# Fitting a minibinder to NAD(P)H-dependent oxidoreductase subunit E

The binder covers a mostly helical surface of NAD(P)H-dependent oxidoreductase subunit E from Tenuifilum, where hydrophobic side chains lie among polar and charged ones and a short loop runs alongside. The 91-residue minibinder faces this surface with its helices 1 and 2.

Target sequence, possibly a single domain of the protein: MTEDKILEDILERYNYSGSDSLIPILQDIQNELGRITEGAIVKVGKHLNIPTSKIYGLATFYNQFKFENKGEKHICLCNGTSCRLKGAKWNMVYLEDNYKLKNGQTTRDGRYSLEVTTCMGACEHGPVISINDDFYSKVDPETLKSILNDKNED

Starting binder: SLAESEEMAEDLIAQALGMVRHFRRKVREAVEKEASKRAKRKLMRQIEDTLENYDKFERYFRDEGVDTEDRREKLREARKSLRRFLRILNQ

A model of the two together, with the target as the first chain:
């Protein structure tokens, strides 16, 4: 079943619903597809007649949503206040410079994806990242380079 | 602006009430279909995540000066409903 067909089936459950169904719809999309793509956001916005900027704005209050295609190794990078003050920005710069990987993107080879999020519960030990639920603390770009090389089977 | 903060606060409350209706339906379906323990735990985790999100709403309301008794009462009732759903699923 194609992604578009799955999205159509989900949205049909909400044919007579108002904008207060936005988060329920996103939850159903993520339950069935594992992630919420830009294409899905556009379709939801058209269905509910709300701007996509409003969808993203409301969604910032919900930490559980994954808005991008996941690569084989999904990197979650904490940019909460404590991690930001401890230099999380430099890990994001490293990923952009060396992997062309920005928040919400997947590398073209499908190996890596990046999600920048708020508090992951360990920001005192920041900068914190996770890769497929393996957590790493006190990560700087040199440490990040080492972690990604160690996770590479080749 | 205050007008933008008031609109966001109303949107967040509307979403909270919508999520209660959403989970009421999901919990009813899970009980009626005798869903597996794994399926019930997944639903419970989603409800718990939603409860944590309401803490962020309350912080936003305070920080933006849009914290009203009506909004506090609506969130209180939403939390009460979600906790009842957790008890039902844990049976």
């Amino acid at each position: 079943m194609t992604e578009d067909k799955i999205l159509e089936d989900i949205l049909e459950r909400y044919n007579y619903s108002g904008s207060d169904s936005l988060i329920p719809i996103l939850q159903d999309i993520q339950n069935e597809l594992g992630r919420i793509t830009e294409g899905a956001i556009v379709k939801v916005g058209k269905h509910l007649n709300i701007p996509t900027s409003k969808i993203y704005g409301l969604a910032t209050f919900y930490n559980q949503f994954k808005f991008e295609n996941k690569g084989e190794k999904h990197i979650c990078l904490c940019n909460g206040t404590s991690c930001r003050l401890k230099g999380a920005k430099w890990n994001m710069v490293y990923l952009e410079d060396n992997y062309k990987l920005k928040n919400g993107q997947t590398t073209r080879d499908g190996r890596y994806s990046l999600e920048v999020t708020t508090c992951m519960g360990a920001c005192e030990h920041g900068p914190v990242i996770s890769i497929n639920d393996d957590f790493y603390s006190k990560v700087d770009p040199e440490t990040l380079k080492s972690i990604l090389n160690d996770k590479n089977e080749d | 602006s205050l007008a933008e903060s008031e609109e966001m606060a109303e949107d967040l409350i509307a979403q909270a009430l919508g999520m209660v209706r959403h989970f009421r339906r999901k919990v009813r379906e899970a009980v009626e279909k005798e869903a597996s323990k794994r399926a019930k735990r997944k639903l419970m985790r989603q409800i718990e995540d939603t409860l944590e999100n309401y803490d962020k709403f309350e912080r936003y309301f305070r920080d933006e000066g849009v914290d009203t008794e009506d909004r506090r009462e609506k969130l209180r009732e939403a939390r009460k409903s979600l906790r009842r759903f957790l008890r039902i699923l844990n049976q």

All structures and outcomes here come from computational prediction, and none from measurement. Each candidate is made from, and compared with, the baseline, meaning the best design so far. Residues belong to the binder unless marked as the target's.

## His22→Val, Lys56→Ile, Phe57→Tyr

Q: His22 rests on target Pro24. Lys56 hydrogen-bonds to target Thr60 and Asn63, and Phe57 lies against target Phe61 and Tyr62. What do valine, isoleucine and tyrosine do in their places?

A: Together they are predicted to destabilize the complex, so the baseline stays. Val22 adds contact with target Tyr14 and Tyr57 hydrogen-bonds to target Tyr62, but Ile56 only grazes the surface. No single replacement can be blamed.

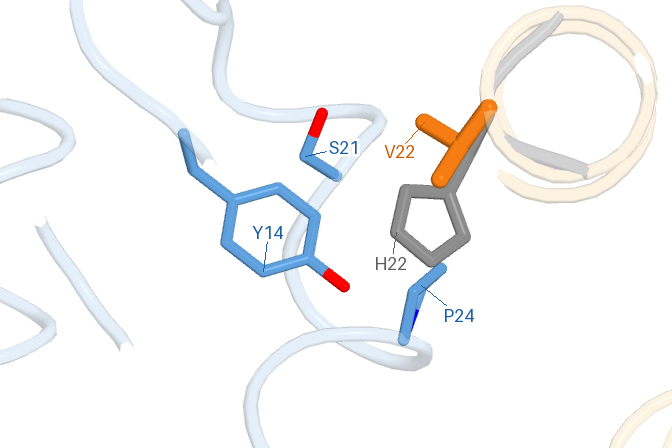
His22→Val near target Tyr14, Ser21 and Pro24, with the old side chain gray, the new one orange and target residues blue. In every panel, a dashed line is a polar contact in that particular model; some don't hold up in repeat predictions, and the text doesn't count them.

## Met19→Val

Q: Met19, in helix 1, packs against target Ile23 and Pro24. How does a shorter hydrophobic side chain fare?

A: By the model, this candidate is far less likely to bind. Val19 touches the same residues, so the contacts alone do not explain the drop. Perhaps flexible methionine fills the space better, and it also favors a helix more than valine does.

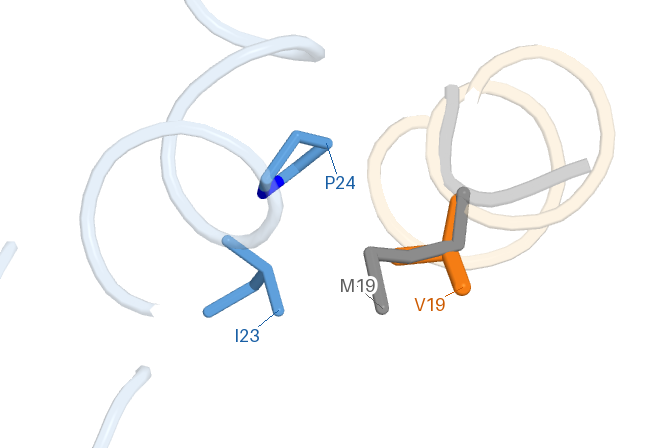
Met19→Val beside target Ile23 and Pro24.

## Gln15→Val, Lys26→Gln, Tyr60→Lys

Q: Gln15 hydrogen-bonds to the backbone of target Ser19 and Ile23, Lys26 forms a salt bridge with target Asp28, and Tyr60 leans on target Phe61. What follows when all three change?

A: Strong destabilization is predicted. Lys60 still meets target Phe61, but Val15 cannot make side-chain hydrogen bonds and Gln26 has no lasting partner. The lost polar contacts are a plausible cause.

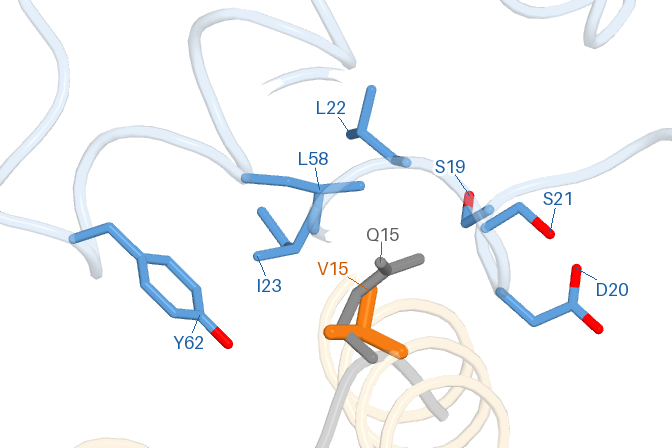
Gln15→Val with target Ser19, Asp20 and Ile23.

## Asn53→Leu

Q: Asn53, in helix 2, packs against target Tyr62 and hydrogen-bonds to target Gln64. What happens with similarly sized leucine?

A: The model makes binding much less likely. Leu53 contacts target Phe61 and Tyr62, but the hydrogen bond is gone, and Gln46 loses its hold on target Gln27 and Asn31. The target's loop seems to need a polar partner here.

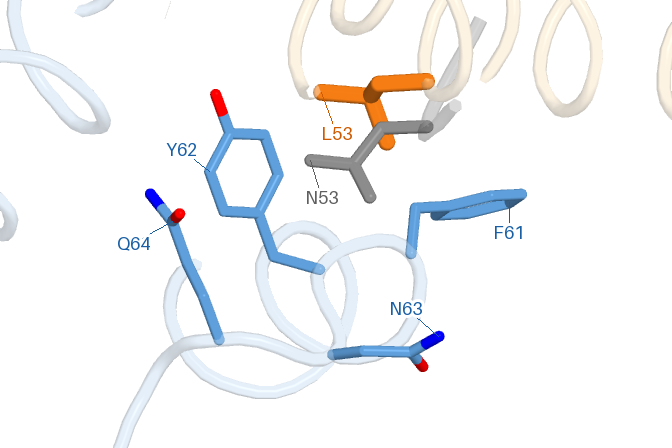
Asn53→Leu against target Phe61, Tyr62, Asn63 and Gln64.

## Gln15→Arg, Met19→Leu, Arg25→Leu

Q: Gln15 bonds to the target backbone, Met19 covers target Ile23 and Pro24, and Arg25 hydrogen-bonds to target Tyr14. How does this revision of helix 1 compare?

A: It is predicted to destabilize the complex. Arg15 keeps the bond to target Ser19 but not to Ile23, Leu19 retains methionine's partners, and Leu25 makes no steady contact. The thinner hydrogen bonding may be responsible.

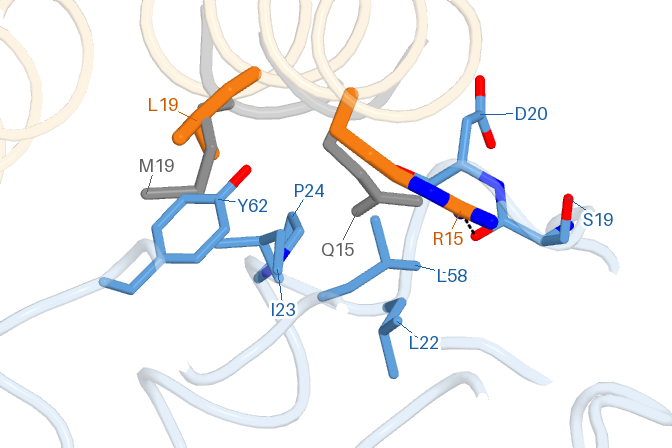
Gln15→Arg and Met19→Leu near target Ser19, Leu22, Ile23 and Pro24.

## Arg21→Tyr

Q: Arg21 forms a salt bridge with target Asp20. What does an aromatic ring do there?

A: Binding becomes far less likely, by the model. Tyr21 finds no lasting contact, and the target's carboxylate loses a positive partner that was probably important.

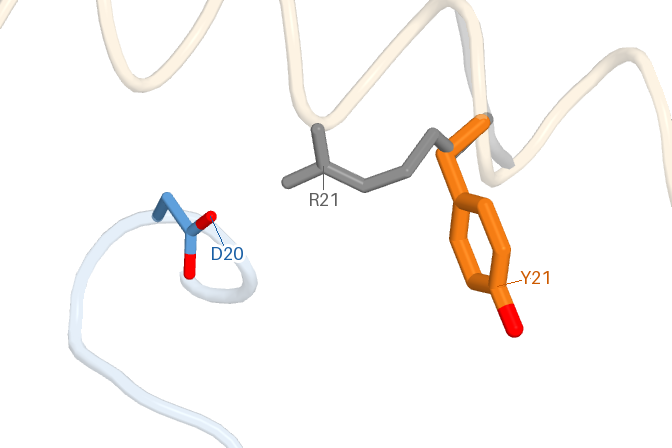
Arg21→Tyr near target Asp20.

## Lys56→Met

Q: Lys56 packs against target Phe61 and hydrogen-bonds to the target's Thr60 backbone and Asn63. What is the effect of uncharged methionine?

A: Predicted stability is about the same, and the baseline stays. Met56 merely brushes target Thr118, while Asn53 gains a bond to the backbone of target Phe61. Either that compensates or the lysine contributes little.

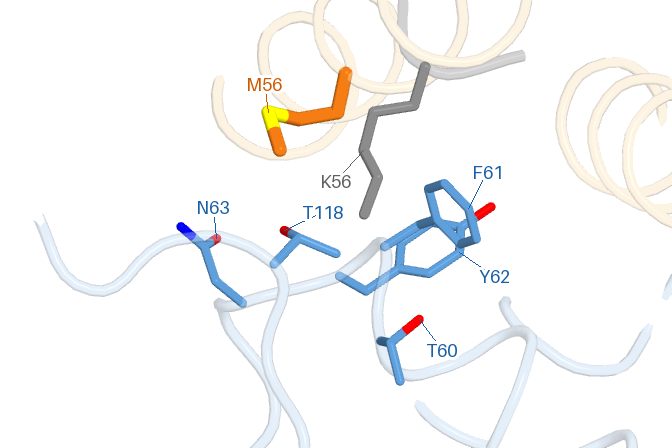
Lys56→Met with target Thr60, Phe61, Asn63 and Thr118.

## Phe57→Ile

Q: Phe57, in helix 2, meets the rings of target Phe61 and Tyr62. How does a smaller, branched side chain compare?

A: Isoleucine is predicted to stabilize the complex, and this candidate becomes the baseline. Ile57 keeps both partners. Gln15 gains a bond to the backbone of target Leu22 and Asn53 now packs against target Phe61, although Met8 leaves that ring. Less bulk may let the neighbors settle closer.

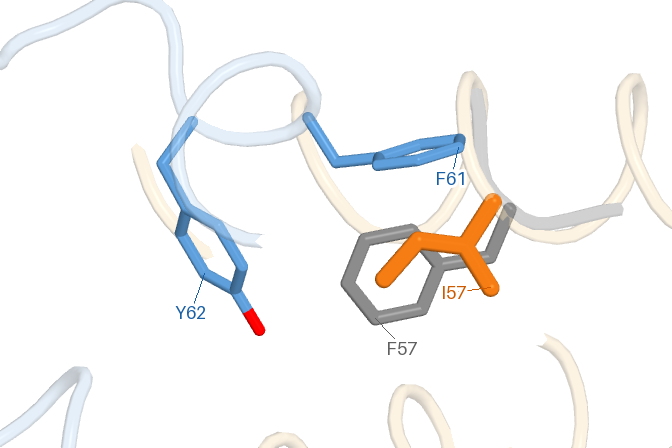
Phe57→Ile against target Phe61 and Tyr62.

## Arg25→Pro

Q: Arg25 hydrogen-bonds to target Tyr14. What does proline do at this point in helix 1?

A: The candidate is less likely to bind, by the model. Pro25 does not engage the target. The missing bond could account for this, as could proline's tendency to disrupt helices.

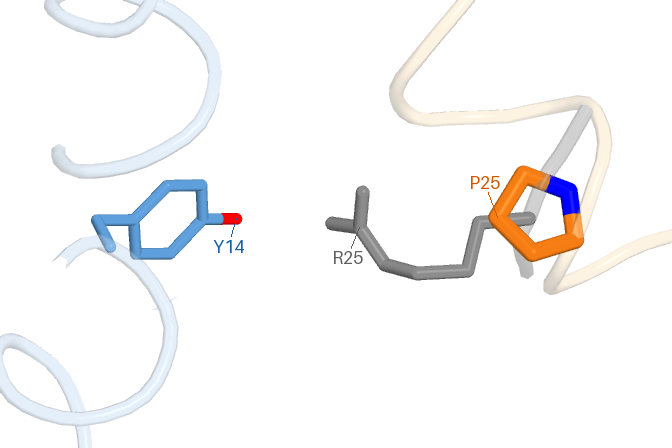
Arg25→Pro near target Tyr14.

## Lys42→Ser

Q: Lys42, in helix 2, only grazes target Asn31. Does shortening it matter?

A: The prediction hardly moves, so lysine stays. Ser42 has no steady contact, as expected for a peripheral position. The salt bridge from Glu7 to target Lys54 also disappears, apparently at little cost.

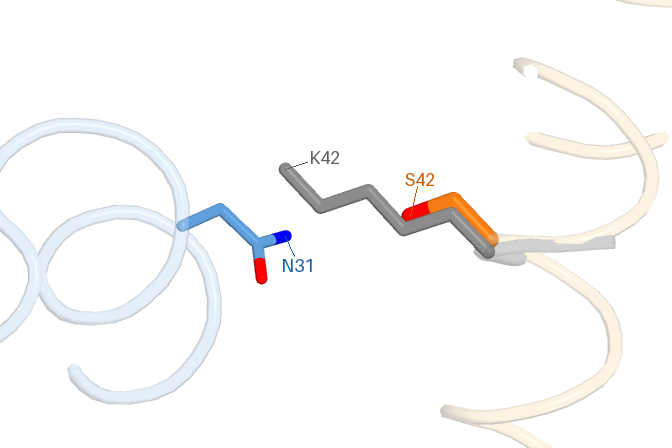
Lys42→Ser near target Asn31.

## Met8→Tyr

Q: Met8, early in helix 1, rests on target Leu58. What comes of a larger, aromatic residue?

A: The replacement is predicted to destabilize the complex. Tyr8 keeps target Leu58, reaches target Phe61 and hydrogen-bonds to the backbone of target Gly57. Glu7 loses its salt bridge, but that was tolerated with Lys42→Ser, so the contacts offer no clear explanation.

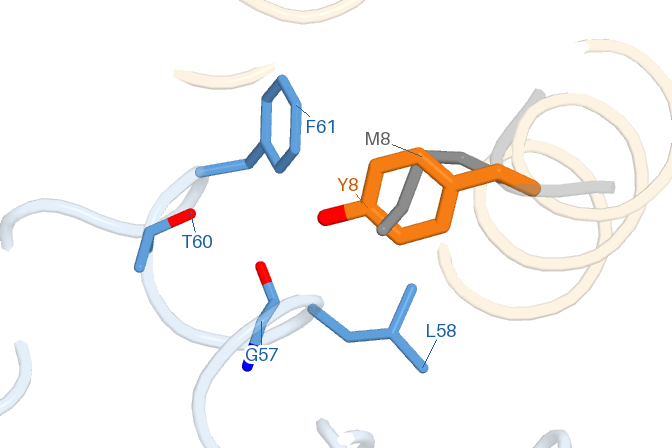
Met8→Tyr with target Gly57, Leu58 and Phe61.

## Ala14→Glu, Met19→Thr, Asn53→Trp

Q: Ala14 barely reaches target Asp20, Met19 covers target Ile23 and Pro24, and Asn53 hydrogen-bonds to target Asn63 and Gln64. How do glutamate, threonine and tryptophan fare?

A: The model finds binding far less likely. Trp53 spreads over target Ile23, Phe61 and Tyr62 without asparagine's bonds, and Thr19 hardly touches its partners. Glu14 puts negative charge near target Asp20. Any of these could contribute.

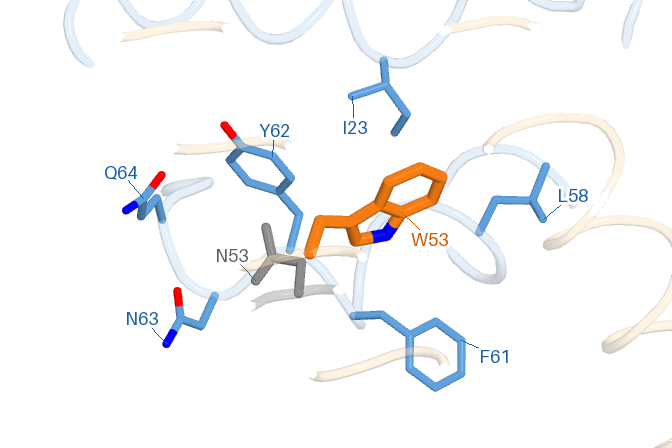
Asn53→Trp among target Ile23, Phe61, Tyr62 and Gln64.

## Ala14→Arg

Q: Ala14 sits just within reach of target Asp20. What does a long, positive side chain do here?

A: Predicted stability is essentially unchanged, and alanine is kept. Arg14 lies against target Asp20 without forming a salt bridge, perhaps because Arg21 already provides one.

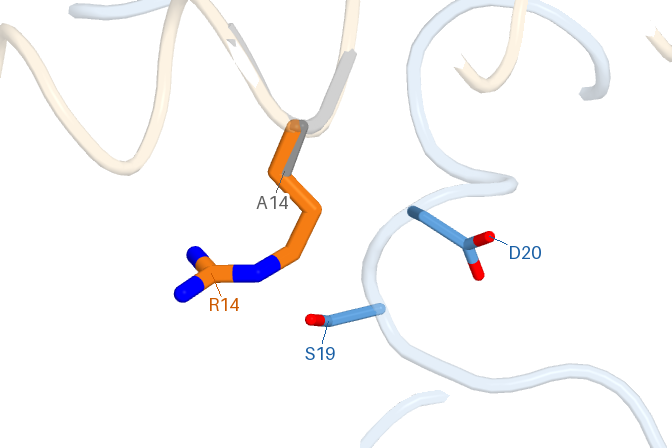
Ala14→Arg beside target Ser19 and Asp20.

## Lys26→Arg

Q: Lys26 pairs with target Asp28 but also sits near the like charge of target Arg13. How does arginine compare?

A: By the model, it is about as likely to bind, and the baseline stands. Arg26 only skims target Gln27 and Asn31, while Arg25 takes over both the salt bridge and the proximity to target Arg13. The exchange probably leaves the charge balance similar.

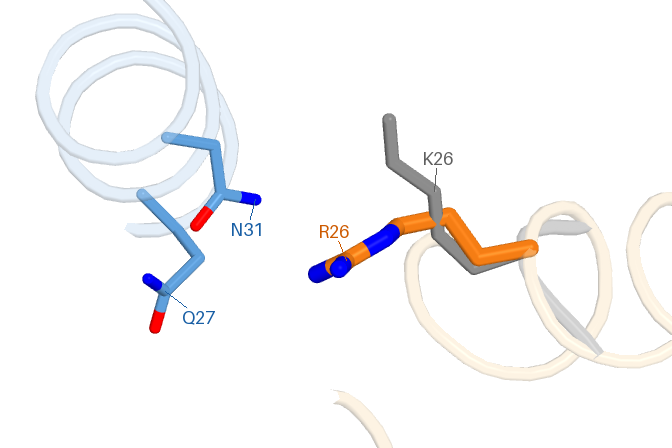
Lys26→Arg near target Gln27 and Asn31.

## Leu12→Gln, Glu48→Arg, Tyr54→Phe

Q: Leu12 packs against target Leu58 and Phe61, Glu48 has no steady target contact, and Tyr54 grazes target Tyr62. What do these replacements do together?

A: They are predicted to stabilize the complex, and all three enter the baseline. Gln12 keeps leucine's partners and adds a hydrogen bond to the backbone of target Leu58. Asn53 shifts its backbone bond from target Asn63 to Phe61, while Arg48 and Phe54 remain as detached as their predecessors. Gln12 offers a plausible explanation, but its effect is not isolated.

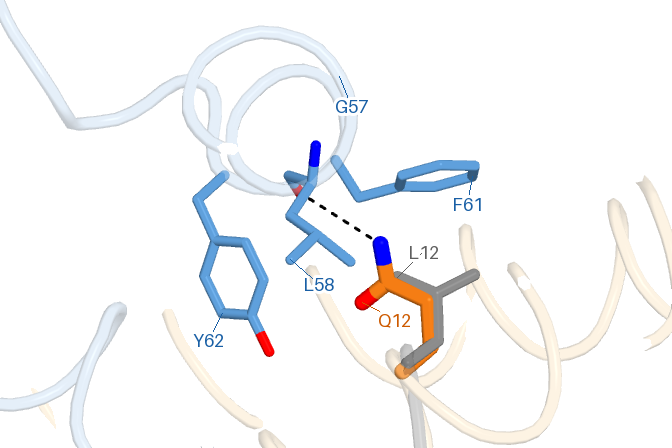
Leu12→Gln with target Gly57, Leu58, Phe61 and Tyr62.

## Gln12→Ile, Met19→Gln, Thr50→Ala

Q: Gln12 bonds to the backbone of target Leu58, Met19 covers target Ile23 and Pro24, and Thr50 brushes target Gln64. What is the result of changing all three?

A: The complex is predicted to be much less stable. Ile12 retains only target Phe61, Gln19 retains only target Ile23, and Ala50 is out of contact. Ile57 also leaves target Tyr62, which suggests a loosening across both helices.

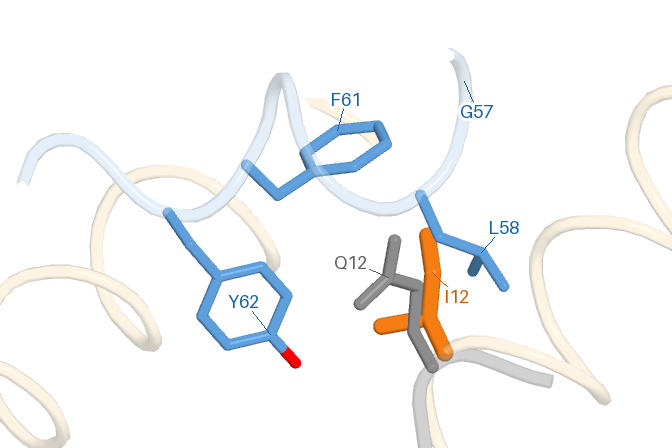
Gln12→Ile near target Leu58, Phe61 and Tyr62.

## His22→Leu, Arg25→Ile, Asn53→Ile

Q: His22 rests on target Pro24, Arg25 bonds to target Tyr14, and Asn53 bonds to target Phe61, Asn63 and Gln64. What happens when all become hydrophobic?

A: This candidate is far less likely to bind, by the model. It cannot be placed on the target with confidence, so its contacts are unknown. The outcome is consistent with the earlier losses on replacing Arg25 or Asn53 alone.

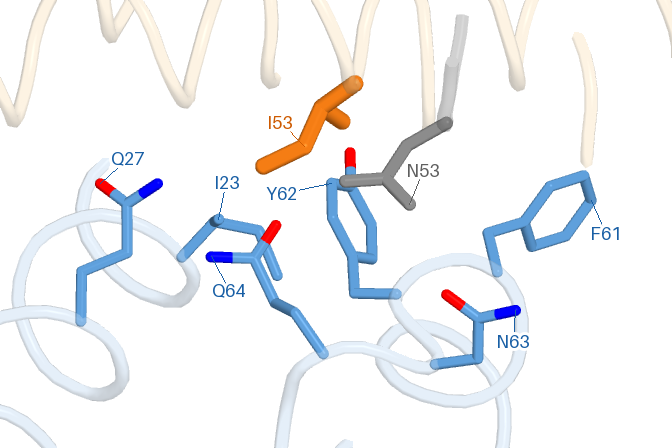
Asn53→Ile, in an uncertain placement, near target Phe61, Tyr62, Asn63 and Gln64.

## Gln15→Ser, His22→Met, Gln46→Leu

Q: Gln15 bonds to the backbone of target Ser19, Leu22 and Ile23, His22 touches target Pro24, and Gln46 engages target Gln27 and Asn31. How do serine, methionine and leucine compare?

A: Marked destabilization is predicted, and the baseline stays. Met22 adds contact with target Gln27, but Ser15 merely touches target Ile23, and Leu46 loses the hydrogen bond to target Asn31. Serine is probably too short to replace glutamine, though the blame cannot be apportioned.

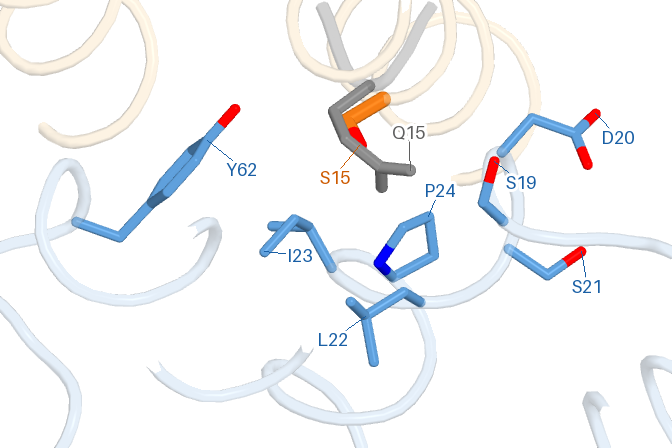
Gln15→Ser with target Ser19, Leu22 and Ile23.

## The best design and what the target wants

The best design carries Leu12→Gln, Glu48→Arg, Tyr54→Phe and Phe57→Ile. By the model, it is far more likely to bind than the starting binder, and its interface is predicted with confidence.

Final binder: SLAESEEMAEDQIAQALGMVRHFRRKVREAVEKEASKRAKRKLMRQIRDTLENFDKIERYFRDEGVDTEDRREKLREARKSLRRFLRILNQ

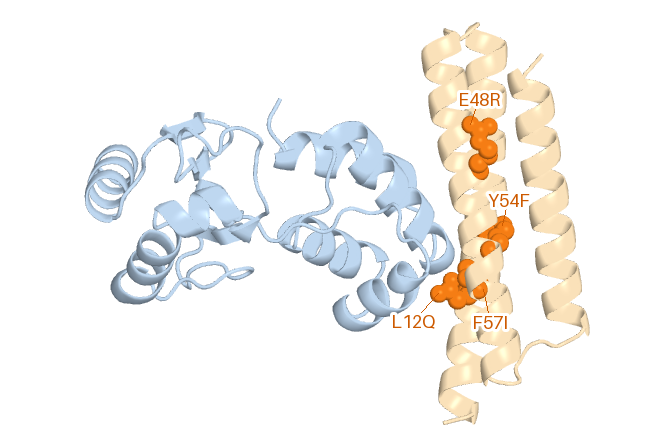
The final complex, with the target pale blue, the binder pale orange and side chains that differ from the start as orange spheres.

The predictions favor well-fitted hydrophobic side chains at the center: methionine at binder position 19 over target Ile23 and Pro24, and isoleucine rather than phenylalanine at 57 against target Phe61 and Tyr62.

Around these, they favor amides that can both pack and hydrogen-bond. Asn53 serves the target's loop, and Gln15 and Gln12 reach the target backbone, although the glutamines were tested only alongside other replacements. Arg21 supplies positive charge for target Asp20, and Arg25 reaches target Tyr14. Binder positions 14, 26, 42 and 56 each tolerate the single replacement tried there without a predicted gain.

The predictions argue against hydrophobic residues at binder position 53, a shortened side chain at 19, removing the charge at 21, proline at 25 and tyrosine at 8. On this surface, extra contact alone does not make a complex more stable in the model, and candidates that keep their key polar partners generally fare better.